The target is the UmuC domain of DNA polymerase kappa from Schizosaccharomyces pombe, an enzyme that copies past damaged DNA. The site spans helices, strands and loops, mixing nonpolar side chains with polar groups and exposed backbone.

Target sequence: IVHVDCDAFYASIEELKNPKLKSLPMAVGKSVLCTANYVARKFGVRSAMPEFIARKICPDLVVIPLNLSEYAIKSKEIQNVLAQYDSNLCPASIDEFYMNLTSHLRLQELAFTVENITMVVEKIRKQVHEETGVTVSCGIAANKLLAKIASNKRKPNNQFFIPFDEIGISKFMNDLPVREVSGIG

The starting binder is a nanobody (VHH): EVQLVESGGGLVQPGGSLTLSCAASGFFVFSYRTAWYRQAPGKKRELVAAIDFFGDLKYMDSVKGRFTISRDNAKNSVYLQMNSLRAEDTAVYYCARIEGTSPGDNSWGQGTLVTVSS

Backbone model:
């Protein structure tokens, strides 16, 4: 299972529309912020943060209103790329997806190995970036829960593989920081 | 933590109306597909209405024209307006955040009972 998580999705789309925003602390939302770019995150600005609090910790913060129709279009573009690798692609949200690469590896006559899985996931991330302009982070694991946790391990624009055996799962779970925010981020 | 809390169920006469509400927390409703399901005693849980992140609506055939799903992004809530209620609409109604192709993947509320009876 691969979990695909778009990096700062709404903010990255606004940065594509106005590249000057990449160098500015910026967030998308209104009274409550939905996401922040990585410049703003360095000041501590986070999803679900009230705007007035965010402006106290980042006085120069640029706040862009939501444009949900444009974000839905970008989500579809990303889905179209991912569907090439899994015809049963499952959107968990507008910016998160679950994939199973087993059929793709079989059709490409690739053995089910860490090296081949990692290579395919890296190819997917590069193709999404090249065709859509936004980046994704991926988690690779035996199940959806572990894959979602793994995708957060090395954000942004990166991937993390959790070995499928008991030792690898135990080591990963013992090292896991407690900071999962379900449904936001 | 993801939570979905339904309200608005009750006893109503045939031909009556009810509005069900689903207050969501831990996620933004506009970023997910959300839906109302229902389950009558001894029957399988069935999809009643859904709204996706494109704003597209789906309804089961037996409720088309009678039920309306809507979303209020500012209140982070999903609603089901039920009009012209019939006895066969009697069920526990559940709000769901759809996370996959299977109901087992969904996040579910606790449900609210709707009884349509004389």

Every structure and binding outcome here is inferred by computation, not measured. Residues are numbered sequentially along each chain, without an antibody scheme.

At the start, the binder's CDR1 lies against target Y10, the nonpolar residues nearby and the stretch from P91 to I94. CDR2 meets that stretch and the helix bearing A72 and K76, while CDR3 reaches target C90 and K144. Each mutant is made from the running best and compared with it.

What does F30H/S31M do in CDR1?

Predicted binding is stronger, and this mutant becomes the running best. F30 rests against target Y10, C34, L66 and L68; histidine gives up C34, keeps the others and adds a hydrogen bond to Y10. Methionine at 31 loses serine's hydrogen bond to Y10, but retains the backbone bond with target I94 and lays its nonpolar side chain against that residue. Either replacement could account for the gain.

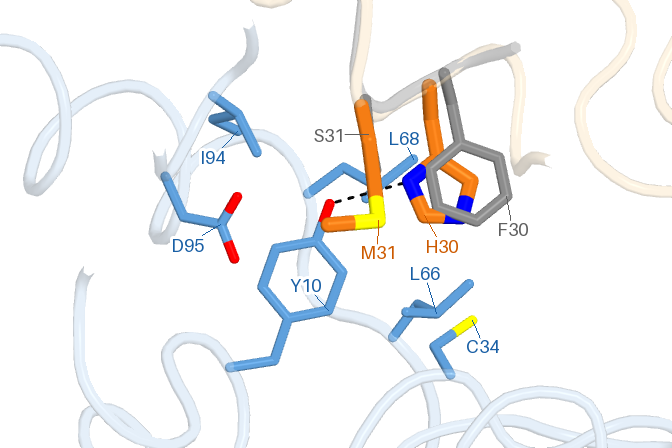
F30H/S31M near target Y10, C34, L66, L68 and I94, with old side chains gray, new ones orange and target residues blue. Dashes in these pictures mark polar contacts in a single prediction; a bond that most other predictions lack is treated as absent in the text.

How does R33L/D105Q fare across CDR1 and CDR3?

It is expected to be a weaker binder and is set aside. Leucine cannot make R33's hydrogen bond to the backbone of target P91, and binder H30 loses touch with target L66. D105 only grazes target K144 in the running best, whereas Q105 hydrogen-bonds to it, as do binder T101 and the backbone of E99. These added bonds apparently do not offset the costs.

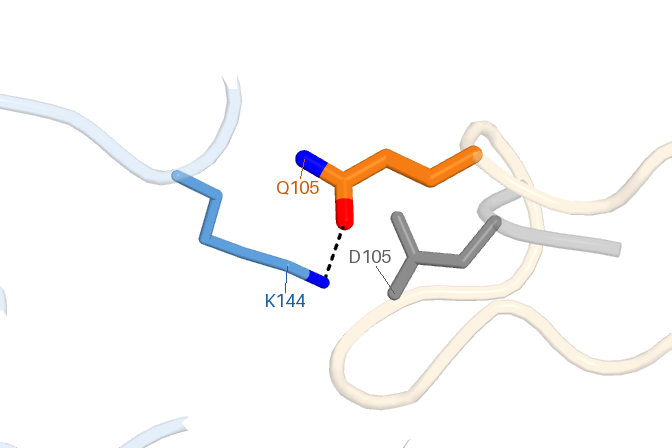
D105Q beside target K144.

What happens with F28N in CDR1?

The mutant is far less likely to bind, by the model, so F28 stays. Its ring lies against target V32 and C34, and with asparagine there the binder cannot be placed reliably. A small polar amide is probably a poor substitute on this hydrophobic patch.

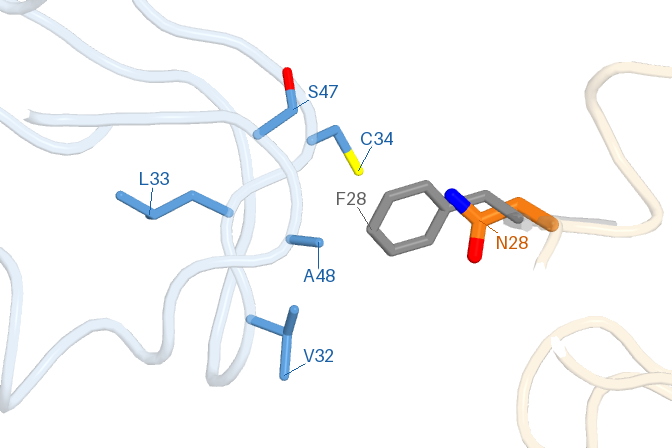
F28N with target V32, L33, C34, S47 and A48.

Does R33K, which keeps the positive charge in CDR1, make a difference?

Predicted binding is about the same, and the running best keeps arginine. The hydrogen bond to the backbone of target P91 disappears, lysine finds no lasting partner, and binder F53 also loses contact with P91. That bond therefore seems dispensable, and its loss alone is unlikely to explain R33L/D105Q.

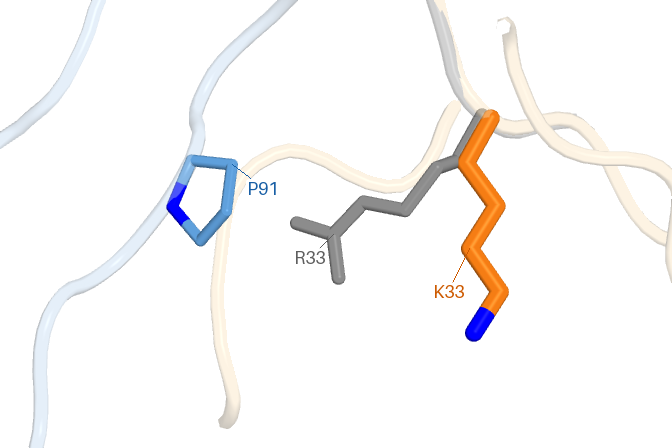
R33K beside target P91.

And T101I in CDR3?

The replacement is computed to be roughly neutral and is not kept. Threonine only brushes target C90, and isoleucine does little more with N88 and C90, which suggests a peripheral position. Elsewhere, binder F28 gains contact with target A48, while binder F53 loses P91.

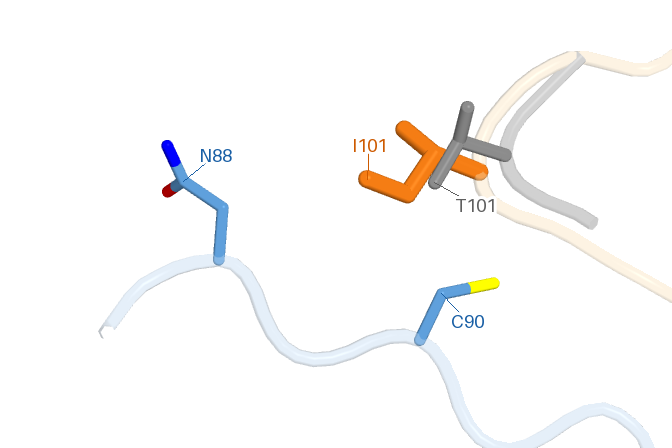
T101I near target N88 and C90.

What comes of pairing CDR1 and CDR3 replacements in F28A/D105K?

Predicted binding is far weaker, and both are discarded. No dependable bound arrangement emerges. Alanine removes the ring that covers target V32 and C34, and lysine would bring a positive charge near target K144. Both may hurt, though F28N suggests that losing the ring could be enough.

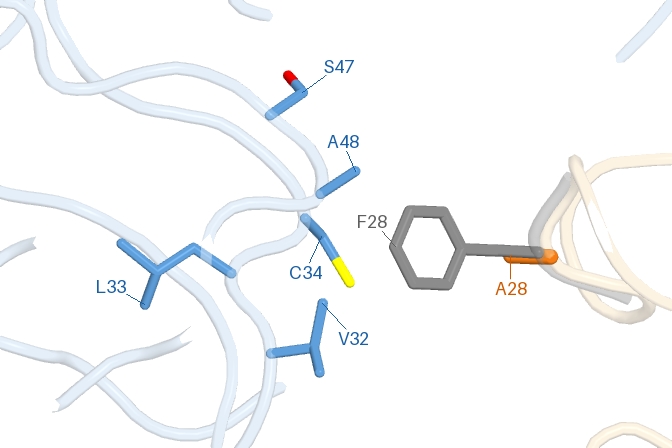
F28A with target V32, L33, C34, S47 and A48.

How does CDR2 respond to F53E/F54Q?

This mutant is expected to be a much weaker binder and is dropped. In the running best, F53 covers target P91, S93 and I94, and F54 leans on target A72, S75 and K76. With both rings exchanged for polar side chains, the binder's placement becomes uncertain. Lost hydrophobic packing is a likely cause, but the two positions cannot be separated here.

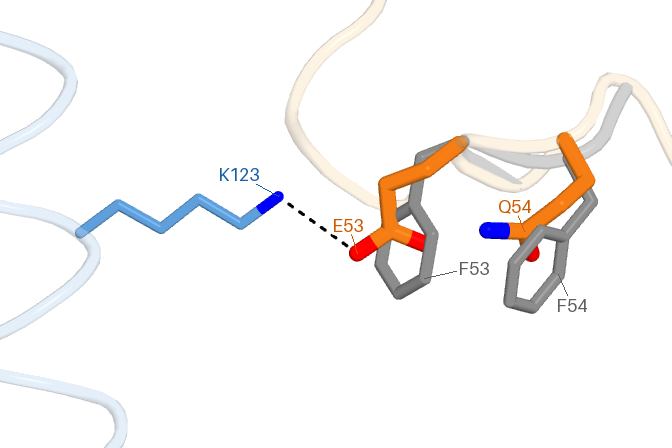
F53E/F54Q with target K123, the old binder laid onto the new pose.

What is the effect of Y32R in CDR1?

The mutant is about as likely to bind, by the model, and tyrosine stays. Both side chains rest against target S93. Arginine's long stem can presumably supply this modest contact as well as a ring can.

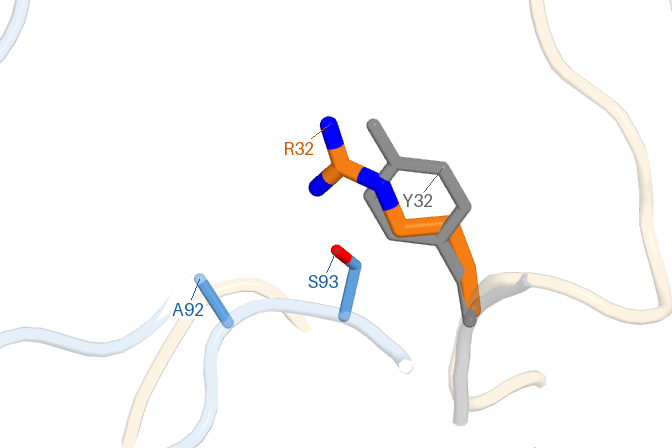
Y32R beside target A92 and S93.

Where does F53W/S102G, in CDR2 and CDR3, lead?

The pair is computed to be favorable and joins the running best. Tryptophan meets target P91, S93 and I94, just as phenylalanine does, and neither residue at 102 holds a steady contact. The broader ring may cover the stretch more fully, or glycine may let CDR3 settle differently; the contacts do not decide between them.

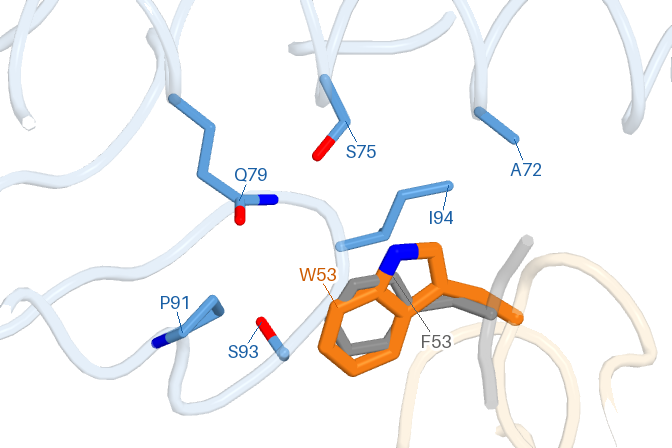
F53W among target A72, S75, Q79, P91, S93 and I94.

What about N106Y in CDR3?

Predicted binding is stronger, so Y106 is carried forward. Neither asparagine nor tyrosine touches the target consistently, yet binder W53 and E99 both gain contact with target A92. The effect is probably indirect, perhaps through the way CDR3 sits against the rest of the nanobody.

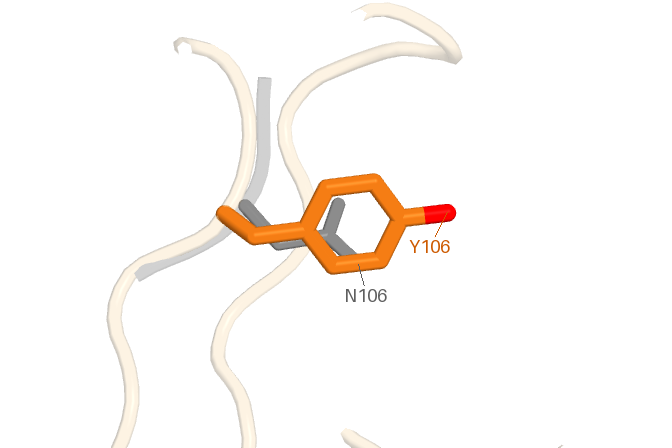
N106Y, with no target residue close enough to be drawn.

How does M31Y/W53F, in CDR1 and CDR2, compare?

It is less likely to bind, by the model, and the running best stands. Tyrosine keeps methionine's backbone bond and packing with target I94 and also reaches Y10 and D95. The smaller ring at 53 loses target A92. That loss may outweigh the added contacts, or tyrosine may itself fit less comfortably.

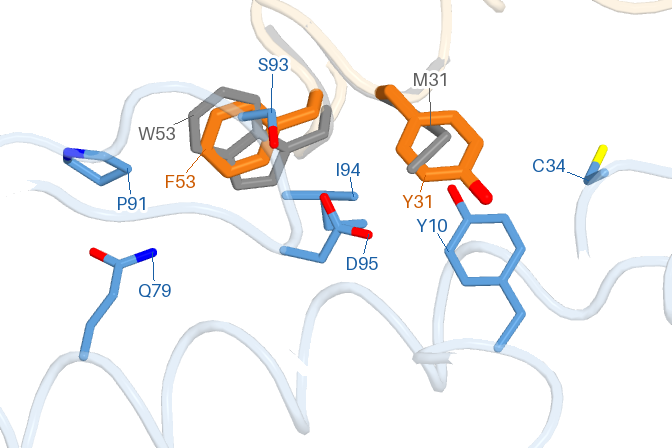
M31Y/W53F with target Y10, P91, S93, I94 and D95.

What does W53H do on its own?

It is computed to be unfavorable, and tryptophan remains. Histidine still touches target S93 and I94 but no longer P91 or A92. This single replacement suggests that a large, mostly nonpolar ring suits the stretch better than a small polar one.

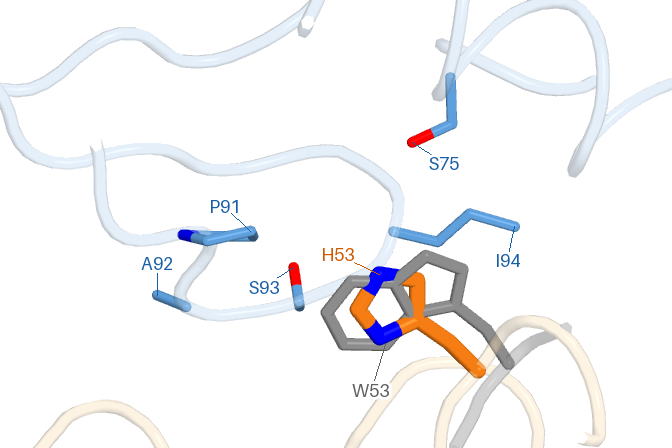
W53H beside target S75, P91, A92, S93 and I94.

What if M31S/W53F restores the starting residues at both positions?

Predicted binding is weaker, so M31 and W53 stay. Serine regains its hydrogen bond to target Y10 and keeps the backbone bond with I94, but loses methionine's packing there. Phenylalanine again misses target A92. Both mutants containing W53F fall behind, which points toward tryptophan, although each also alters position 31.

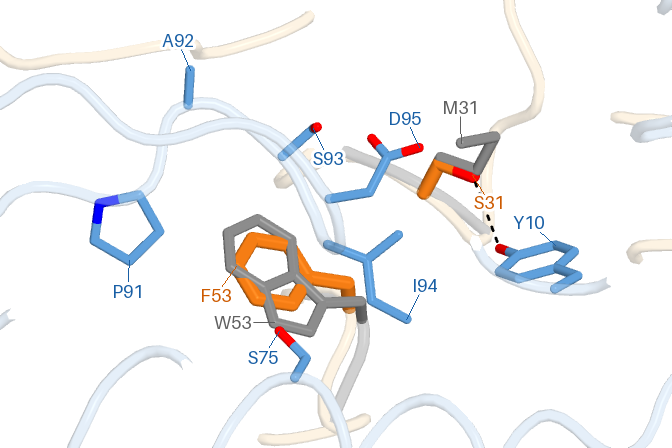
M31S/W53F with target Y10, P91, A92, S93 and I94.

And if H30F returns phenylalanine to CDR1?

The mutant is expected to be a weaker binder, and histidine is retained. Phenylalanine recovers target C34 and keeps Y10, L66 and L68, while binder M31 gains contact with Y10. The hydrogen bond to Y10 is lost, however, and it appears to be worth more than the extra packing.

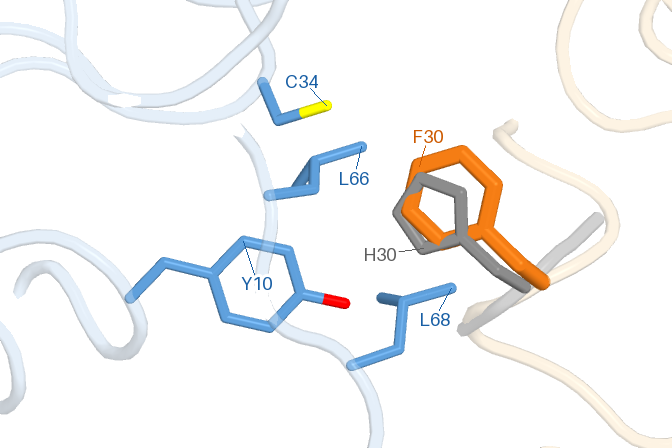
H30F among target Y10, C34, L66 and L68.

What follows from F54D/E99L in CDR2 and CDR3?

Predicted binding is essentially unchanged, and the pair is not adopted. Aspartate only skims target A72 and K76, where F54 sits closely, and leucine touches target A92 as glutamate does. Binder R33 loses its bond to target P91 and W53 loses A92, while M31 gains Y10. The contacts do not explain the even result, but tolerance at 54 hints that F53E is the more damaging half of F53E/F54Q.

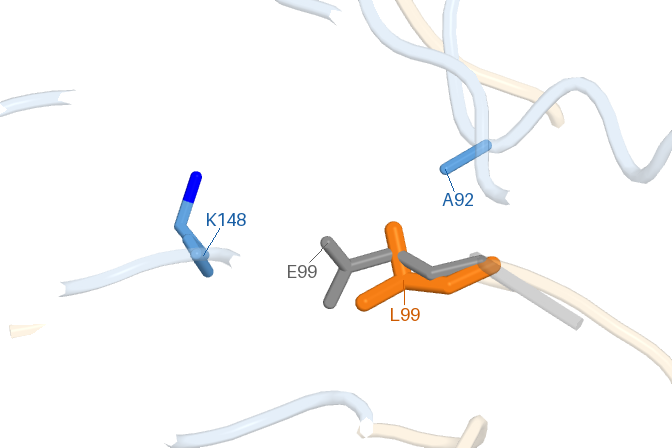
E99L near target A92 and K148.

The best design overall carries F30H/S31M/F53W/S102G/N106Y. It is expected to be a much stronger binder than the starting nanobody, and its interface is predicted with moderate confidence.

Its sequence: EVQLVESGGGLVQPGGSLTLSCAASGFFVHMYRTAWYRQAPGKKRELVAAIDWFGDLKYMDSVKGRFTISRDNAKNSVYLQMNSLRAEDTAVYYCARIEGTGPGDYSWGQGTLVTVSS

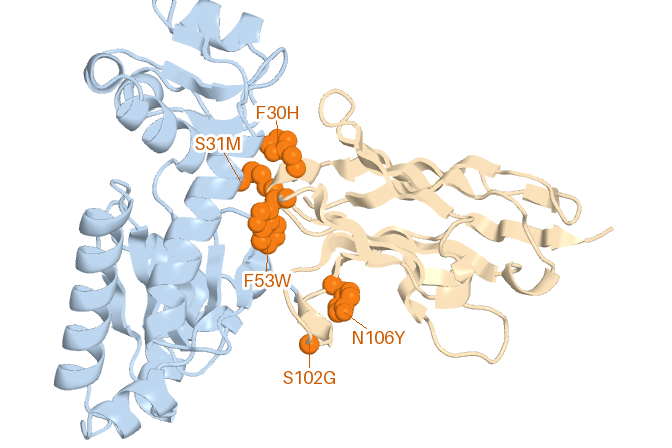
The whole final complex, with the target pale blue, the binder pale orange and side chains that differ from the start as orange spheres.

What, then, does this target want from a binder?

The predictions favor an interface carried by CDR1 and position 53 of CDR2. They prefer a hydrophobic ring at 28 over target V32, C34 and A48; histidine at 30, hydrogen-bonding to target Y10 while resting on L66 and L68; and tryptophan at 53 along target P91 to I94. Binder position 31 bonds to I94 through its backbone with every side chain tried, and methionine adds packing, though its own benefit is never isolated, nor is that of G102. Tyrosine at 106 seems to help from outside the interface.

Binder positions 32, 33, 54, 99 and 101 each tolerate a replacement without predicted gain, and extra hydrogen bonds to target K144 are no guarantee of improvement. Above all, the predictions favor keeping the rings at 28 and 53 and avoiding small or polar side chains there.